# Mutating a nanobody against phosphoribosyl-AMP cyclohydrolase

The target was bacterial phosphoribosyl-AMP cyclohydrolase, an enzyme of histidine biosynthesis.

Target sequence: MSDNPQEYELDWDVEKRLKLNDAGLVPAIVQADGTNEVLMMAWMDTHALAYTLATRRGTYFSRSRNEYWIKGLTSGNVQEVTGLALDCDGDTVLLTVKQTGGACHTGAHTCFDNDVLL

Starting nanobody (VHH): EVQLVESGGGVVQPGRSLRLSCAASGFPVIARSMHWVRQAPGKGLEWIGNIRIGGKTDYNPSLKSLVTISRDDSTNTLYLQMNSLRAEDTAIYYCARGAGGRSAPSGGPYFDYWGKGTLVTVSS

The site on the target combined an acidic stretch near the N-terminus, including Y8, E9, D11 and W12, with a helical patch formed by A50, L53 and A54. Residues are numbered sequentially along each chain, not by an antibody scheme. All structures and binding outcomes here were computed rather than measured.

## Design 1: I53L and G54K

Binding with I53L and G54K, both in CDR2, was predicted to worsen. In the starting binder, I53 lay against target Y8 and the helical patch, while the G54 backbone hydrogen-bonded to target R56. The variant could not be placed reliably. Lysine near that arginine may have been unfavorable, but neither mutation was isolated.

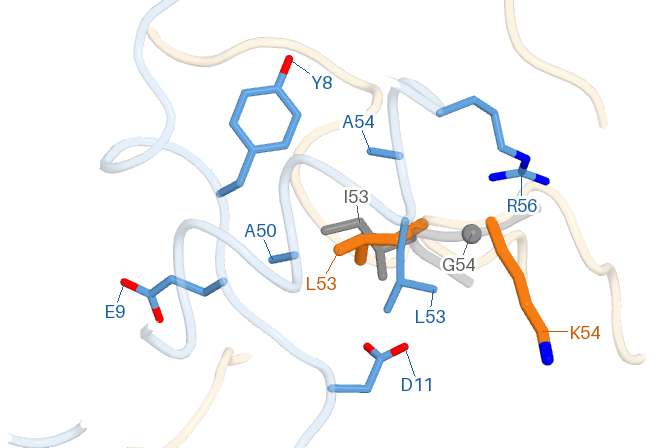
I53L and G54K near target Y8, A50, L53, A54 and R56, with old side chains gray, new ones orange and target residues blue. These views use one predicted model apiece and draw its polar contacts as dashes; the text counts only contacts that most of the models share.

## Design 2: P28V, R32S and G54V

With P28V, R32S and G54V engineered in, the nanobody was modelled as a far looser partner than the start. In CDR1, P28 had rested on target Y8 and R32 had formed a salt bridge with target E9. Serine cannot supply that charge, although with three mutations and no dependable pose the cause stayed open.

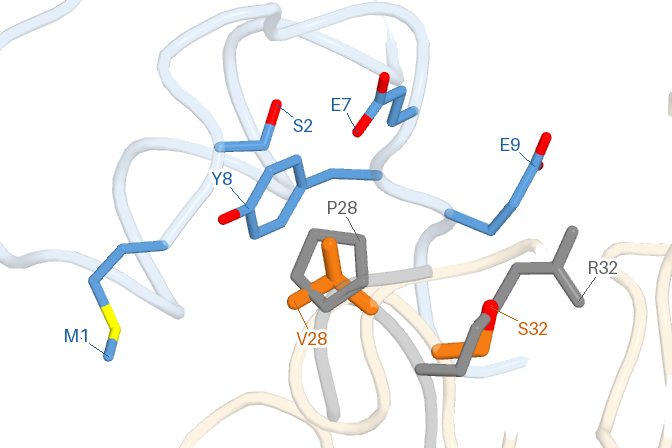
P28V and R32S beside target E7, Y8 and E9.

## Design 3: S33L

When S33L was applied to CDR1, predicted binding went up, and this became the running best. Serine's hydrogen bond to target D11 gave way to leucine packing against the same residue. The backbone of binder I53 gained a hydrogen bond to D11, which may have compensated for the lost hydroxyl.

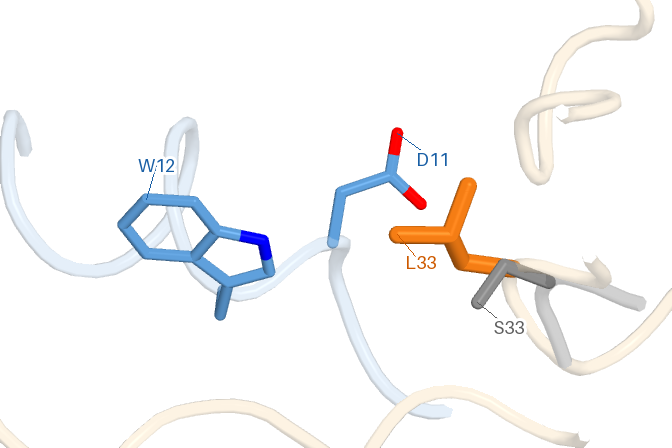
S33L beside target D11 and W12.

## Design 4: I53L, G54S and A104G

The design with I53L, G54S and A104G was predicted to outperform the running best, and all three were kept. Binder L53 touched target A50 and A54, giving up isoleucine's other contacts, and S54 retained the backbone bond to target R56. In CDR3, G104 largely let go of target W12, while binder P105 settled against it. No single mutation could be credited.

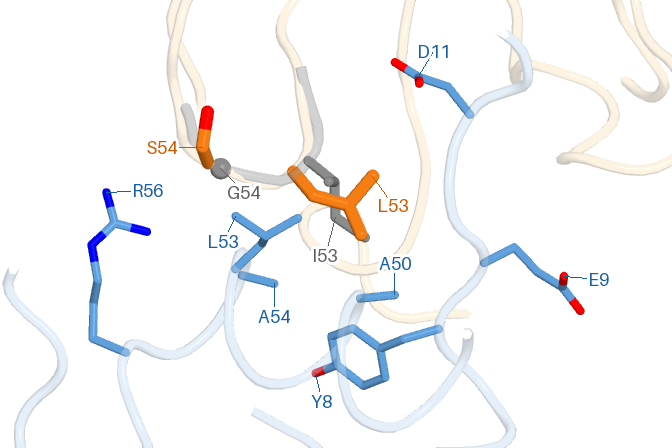
I53L and G54S with target Y8, D11, A50, A54 and R56.

## Design 5: I30N

Computed binding with I30N in CDR1 held about level, so the mutation was not kept. Asparagine preserved isoleucine's packing on target Y8 and A54 and added hydrogen bonds to Y8 and the A54 backbone. Binder P28 gained contact with target Y8, but P105 lost target W12, possibly offsetting the gains.

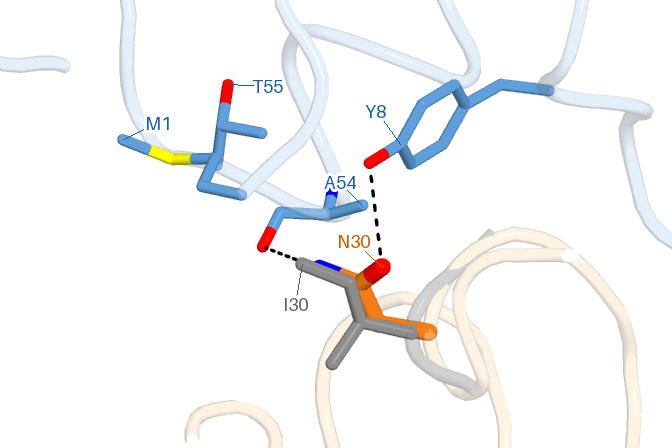
I30N among target M1, Y8, A54 and T55.

## Design 6: G104R

G104R made the nanobody an essentially unchanged partner in the prediction, and glycine stayed. Arginine lay against target W12, which glycine had only grazed. Arginine often pairs well with aromatic rings, but here the contact brought no evident benefit.

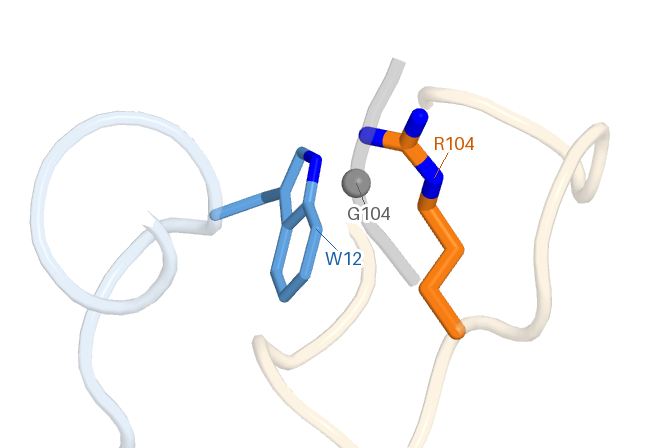
G104R beside target W12, with the old binder laid onto the new pose.

## Design 7: L53F and P105A

With L53F and P105A applied, predicted binding fell sharply. Binder L53 had fitted against target A50 and A54, and P105 against target W12. No trustworthy pose emerged, so crowding by phenylalanine and the loss of proline's packing were only possible explanations.

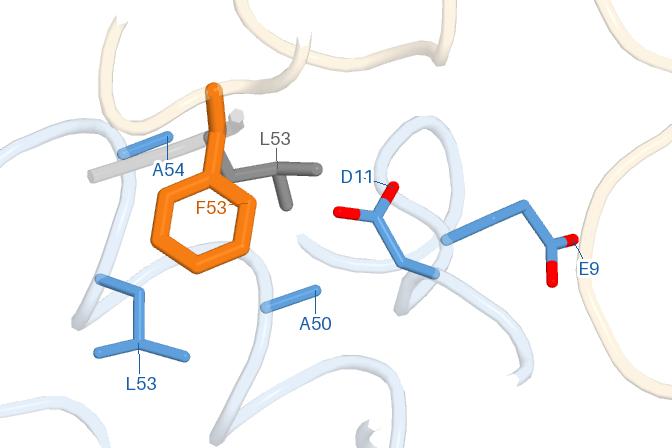
Binder L53F near target A50, L53 and A54.

## Design 8: L33F, L53I and G101F

Against L33F, L53I and G101F, the running best remained by far the better predicted binder. Binder L33 had touched target D11, L53 had met the helical patch, and G101 in CDR3 had shared a backbone hydrogen bond with target L10. Two new aromatic rings may have been too bulky, but the variant's placement was too uncertain to tell.

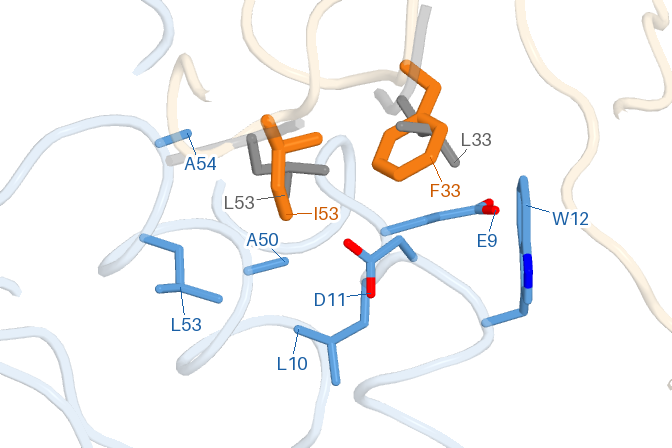
Binder L53I and L33F near target D11, W12, A50 and A54.

## Design 9: L33S

Binding with L33S was predicted to improve, and the reversion was carried forward. Serine restored the hydrogen bond to target D11 in place of leucine's packing, and binder R32 regained its salt bridge with target E9. The opposite swap had helped in design 3, so the preference here apparently depended on the intervening mutations at binder positions 53, 54 and 104.

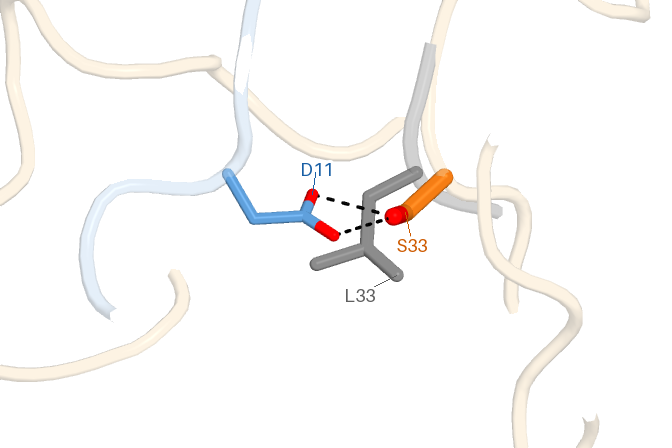
L33S beside target D11.

## Design 10: I30M, G100E and G101N

Introducing I30M, G100E and G101N gave a much looser modelled partner. Methionine extended the packing at position 30 to target M1 and T55. However, E100 put a negative charge near target E9 and E15, where glycine had carried none, and N101 lost the backbone bond to target L10. Binder S33 also lost its bond to target D11. Repulsion and missing hydrogen bonds plausibly outweighed the added packing.

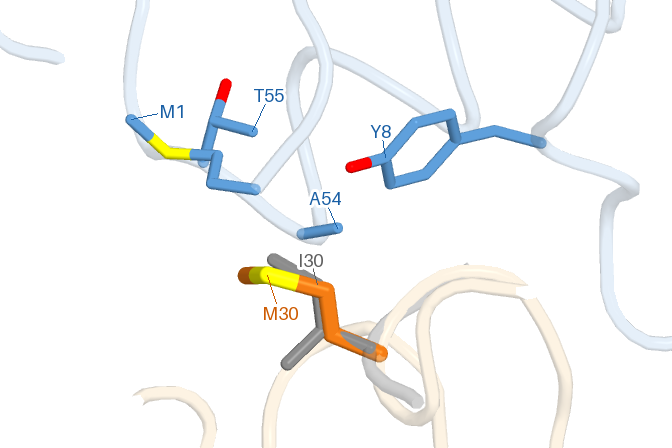
I30M among target M1, Y8, A54 and T55.

## Design 11: R32K, R52S and L53D

Predicted binding dropped steeply when R32K, R52S and L53D were applied, and no reliable pose was found. Binder R32 had paired with target E9, and R52 in CDR2 with target D11 and D13. Lysine kept its charge, but serine removed one, and aspartate replaced a hydrophobic contact with an acid. That combination probably suited this acidic site poorly.

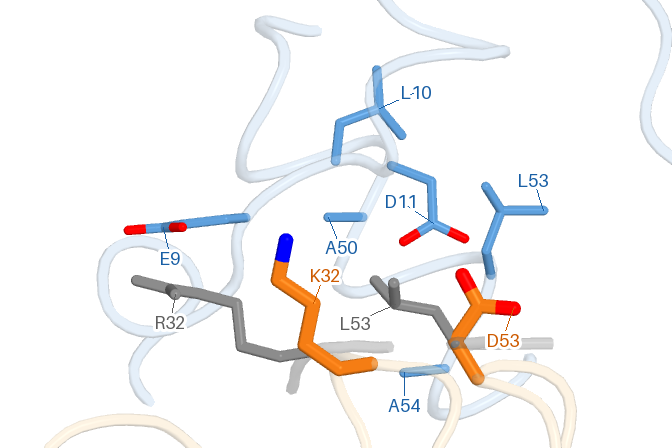
Binder L53D and R32K near target E9, D11, A50 and A54.

## Design 12: A31V, G101N and P105L

The running best was predicted to bind far better than the design with A31V, G101N and P105L. Binder V31 kept alanine's contacts and added target E7. N101 this time retained the backbone bond to target L10 and added hydrogen bonds to target E9, L10 and T46. L105 lost proline's hold on target W12, but the contacts did not readily explain so large a decline.

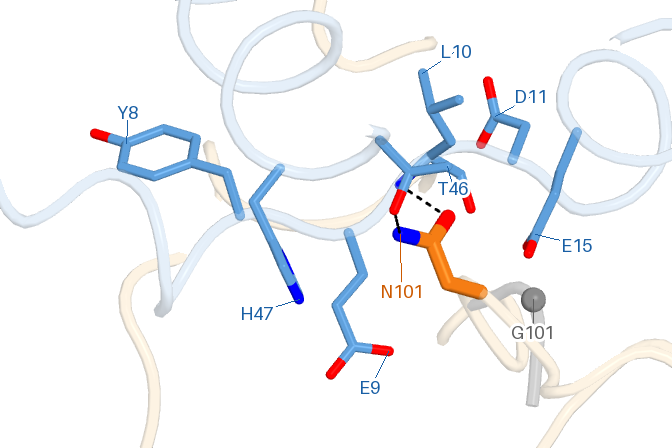
G101N among target E9, L10, E15 and T46.

## Design 13: S54W

Modelled binding with S54W alone worsened greatly. Tryptophan leaned on target L53, but the backbone hydrogen bond to target R56 disappeared. The large, rigid ring may have displaced CDR2 from the position that bond required.

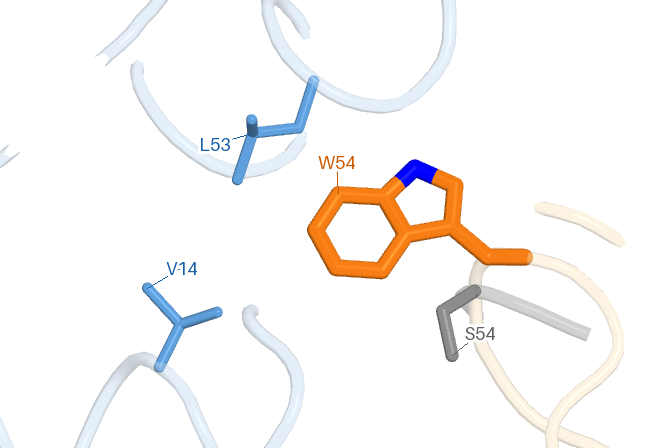
S54W near target V14 and L53, with the old binder laid onto the new pose.

## Design 14: I30L and A31R

With I30L and A31R, the target was expected to find the nanobody a far looser partner. Both original residues had packed against target Y8, and binder A31 had bonded backbone to backbone with target E9. Arginine may not have fitted so close an approach, though there was no credible pose to check.

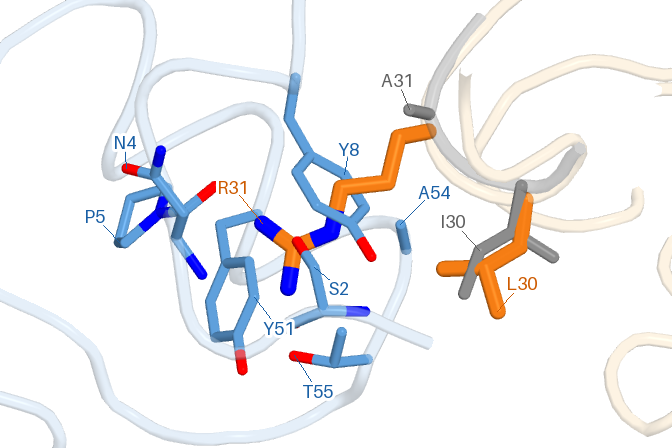
A31R and I30L near target Y8, Y51 and A54, with the variant laid onto the earlier design's pose.

## Design 15: L53I

When L53I was applied alone, predicted binding went down. Isoleucine kept target A50 and reached target L10 and L53, but lost A54. Binder R32 and S33 also lost their polar links to target E9 and D11. Branching nearer the backbone may have shifted the neighboring loop in this version of the binder.

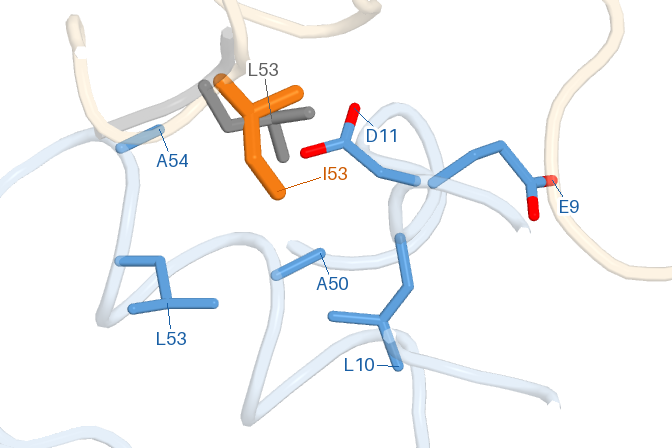
Binder L53I near target L10, A50, L53 and A54.

## Design 16: I30N and S54Q

With I30N and S54Q, the running best was outperformed in the prediction, and both were carried forward. Binder N30 added a hydrogen bond to target Y8 while preserving the packing on Y8 and A54. Q54 reached target L53, as tryptophan had, yet kept the backbone bond to target R56, perhaps because glutamine is slimmer and more flexible. I30N had been neutral on an earlier background, but S54Q was never tested alone, so the gain belonged to the pair.

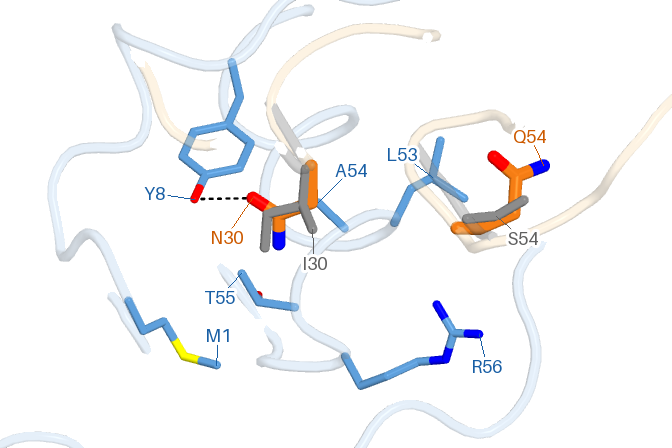
I30N and S54Q with target Y8, L53, A54 and R56.

## Design 17: G100F and S103A

Binding with G100F and S103A in CDR3 was computed to worsen. Phenylalanine pressed on target E9, which glycine had only brushed, while position 103 stayed marginal to target W12. Binder G101 lost its bond to target L10 and P105 lost W12, suggesting that the loop had been disturbed.

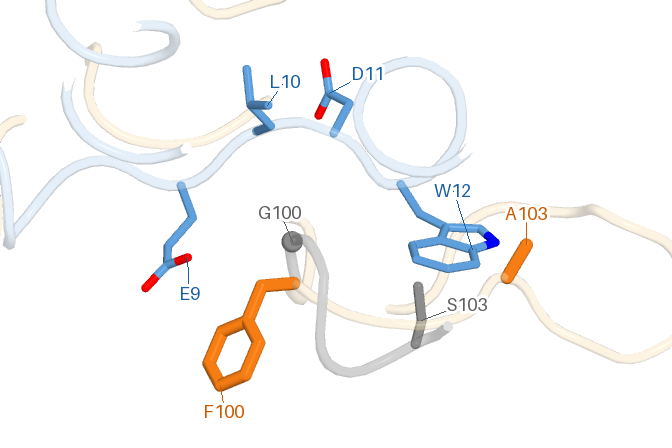
G100F and S103A near target E9, L10, D11 and W12.

## Design 18: R52T

R52T made the nanobody a looser predicted partner and was not kept. Arginine had formed salt bridges with target D11 and D13, whereas the short, neutral threonine scarcely reached D11. Binder R32 also lost its bridge to target E9. This single mutation suggested that the acidic stretch rewarded a long, positive side chain here.

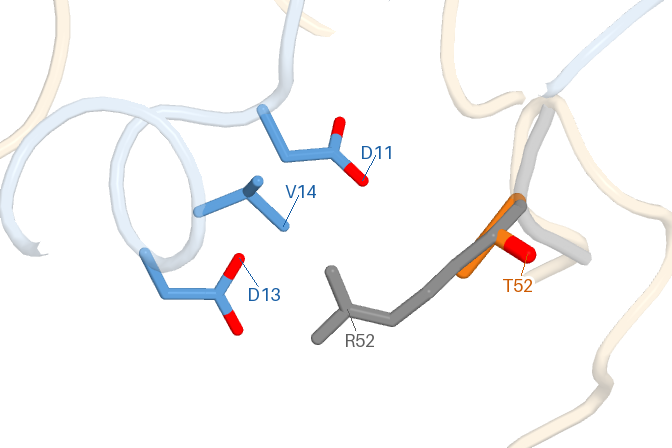
R52T beside target D11, D13 and V14.

## The overall best design

Design 16 was the best overall, differing from the start by I30N, I53L, G54Q and A104G. It was predicted to bind far better than the starting nanobody, with a confidently modelled interface.

Final sequence: EVQLVESGGGVVQPGRSLRLSCAASGFPVNARSMHWVRQAPGKGLEWIGNIRLQGKTDYNPSLKSLVTISRDDSTNTLYLQMNSLRAEDTAIYYCARGAGGRSGPSGGPYFDYWGKGTLVTVSS

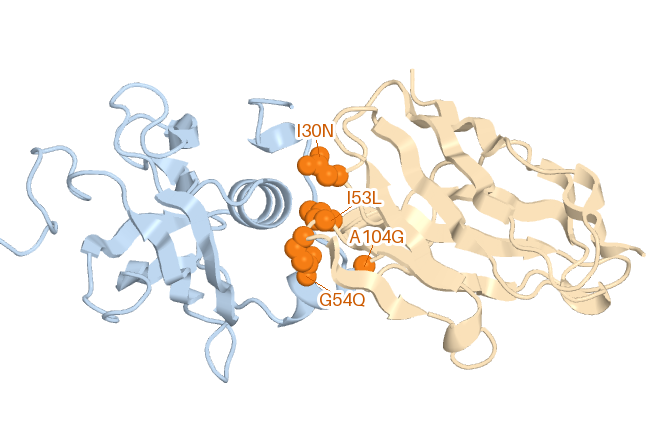
The whole final complex, with the target pale blue, the binder pale orange and side chains that differ from the start as orange spheres.

## What this target wants from a binder

Along the target's acidic stretch, the predictions favored positive and polar partners: binder R32 for target E9, binder R52 for target D11 and D13, and, in the final context, binder S33 for D11. They also favored keeping the small binder residues A31 and G101, whose backbones bonded to target E9 and L10. Binder P28 and N30 covered target Y8, and P105 covered target W12.

At the helical patch, the predictions preferred leucine to isoleucine at binder position 53, and at 54 a serine or glutamine that preserved the backbone bond to target R56.

They disfavored tryptophan at binder position 54 and the loss of arginine at 52. Designs with acids at 53 or 100, larger residues at 31, 100 or 101, or a replacement for P105 also fared poorly, although those mutations were only tested in combinations. Across the predictions, extra packing generally did not pay when it came at the cost of the established salt bridges and backbone hydrogen bonds.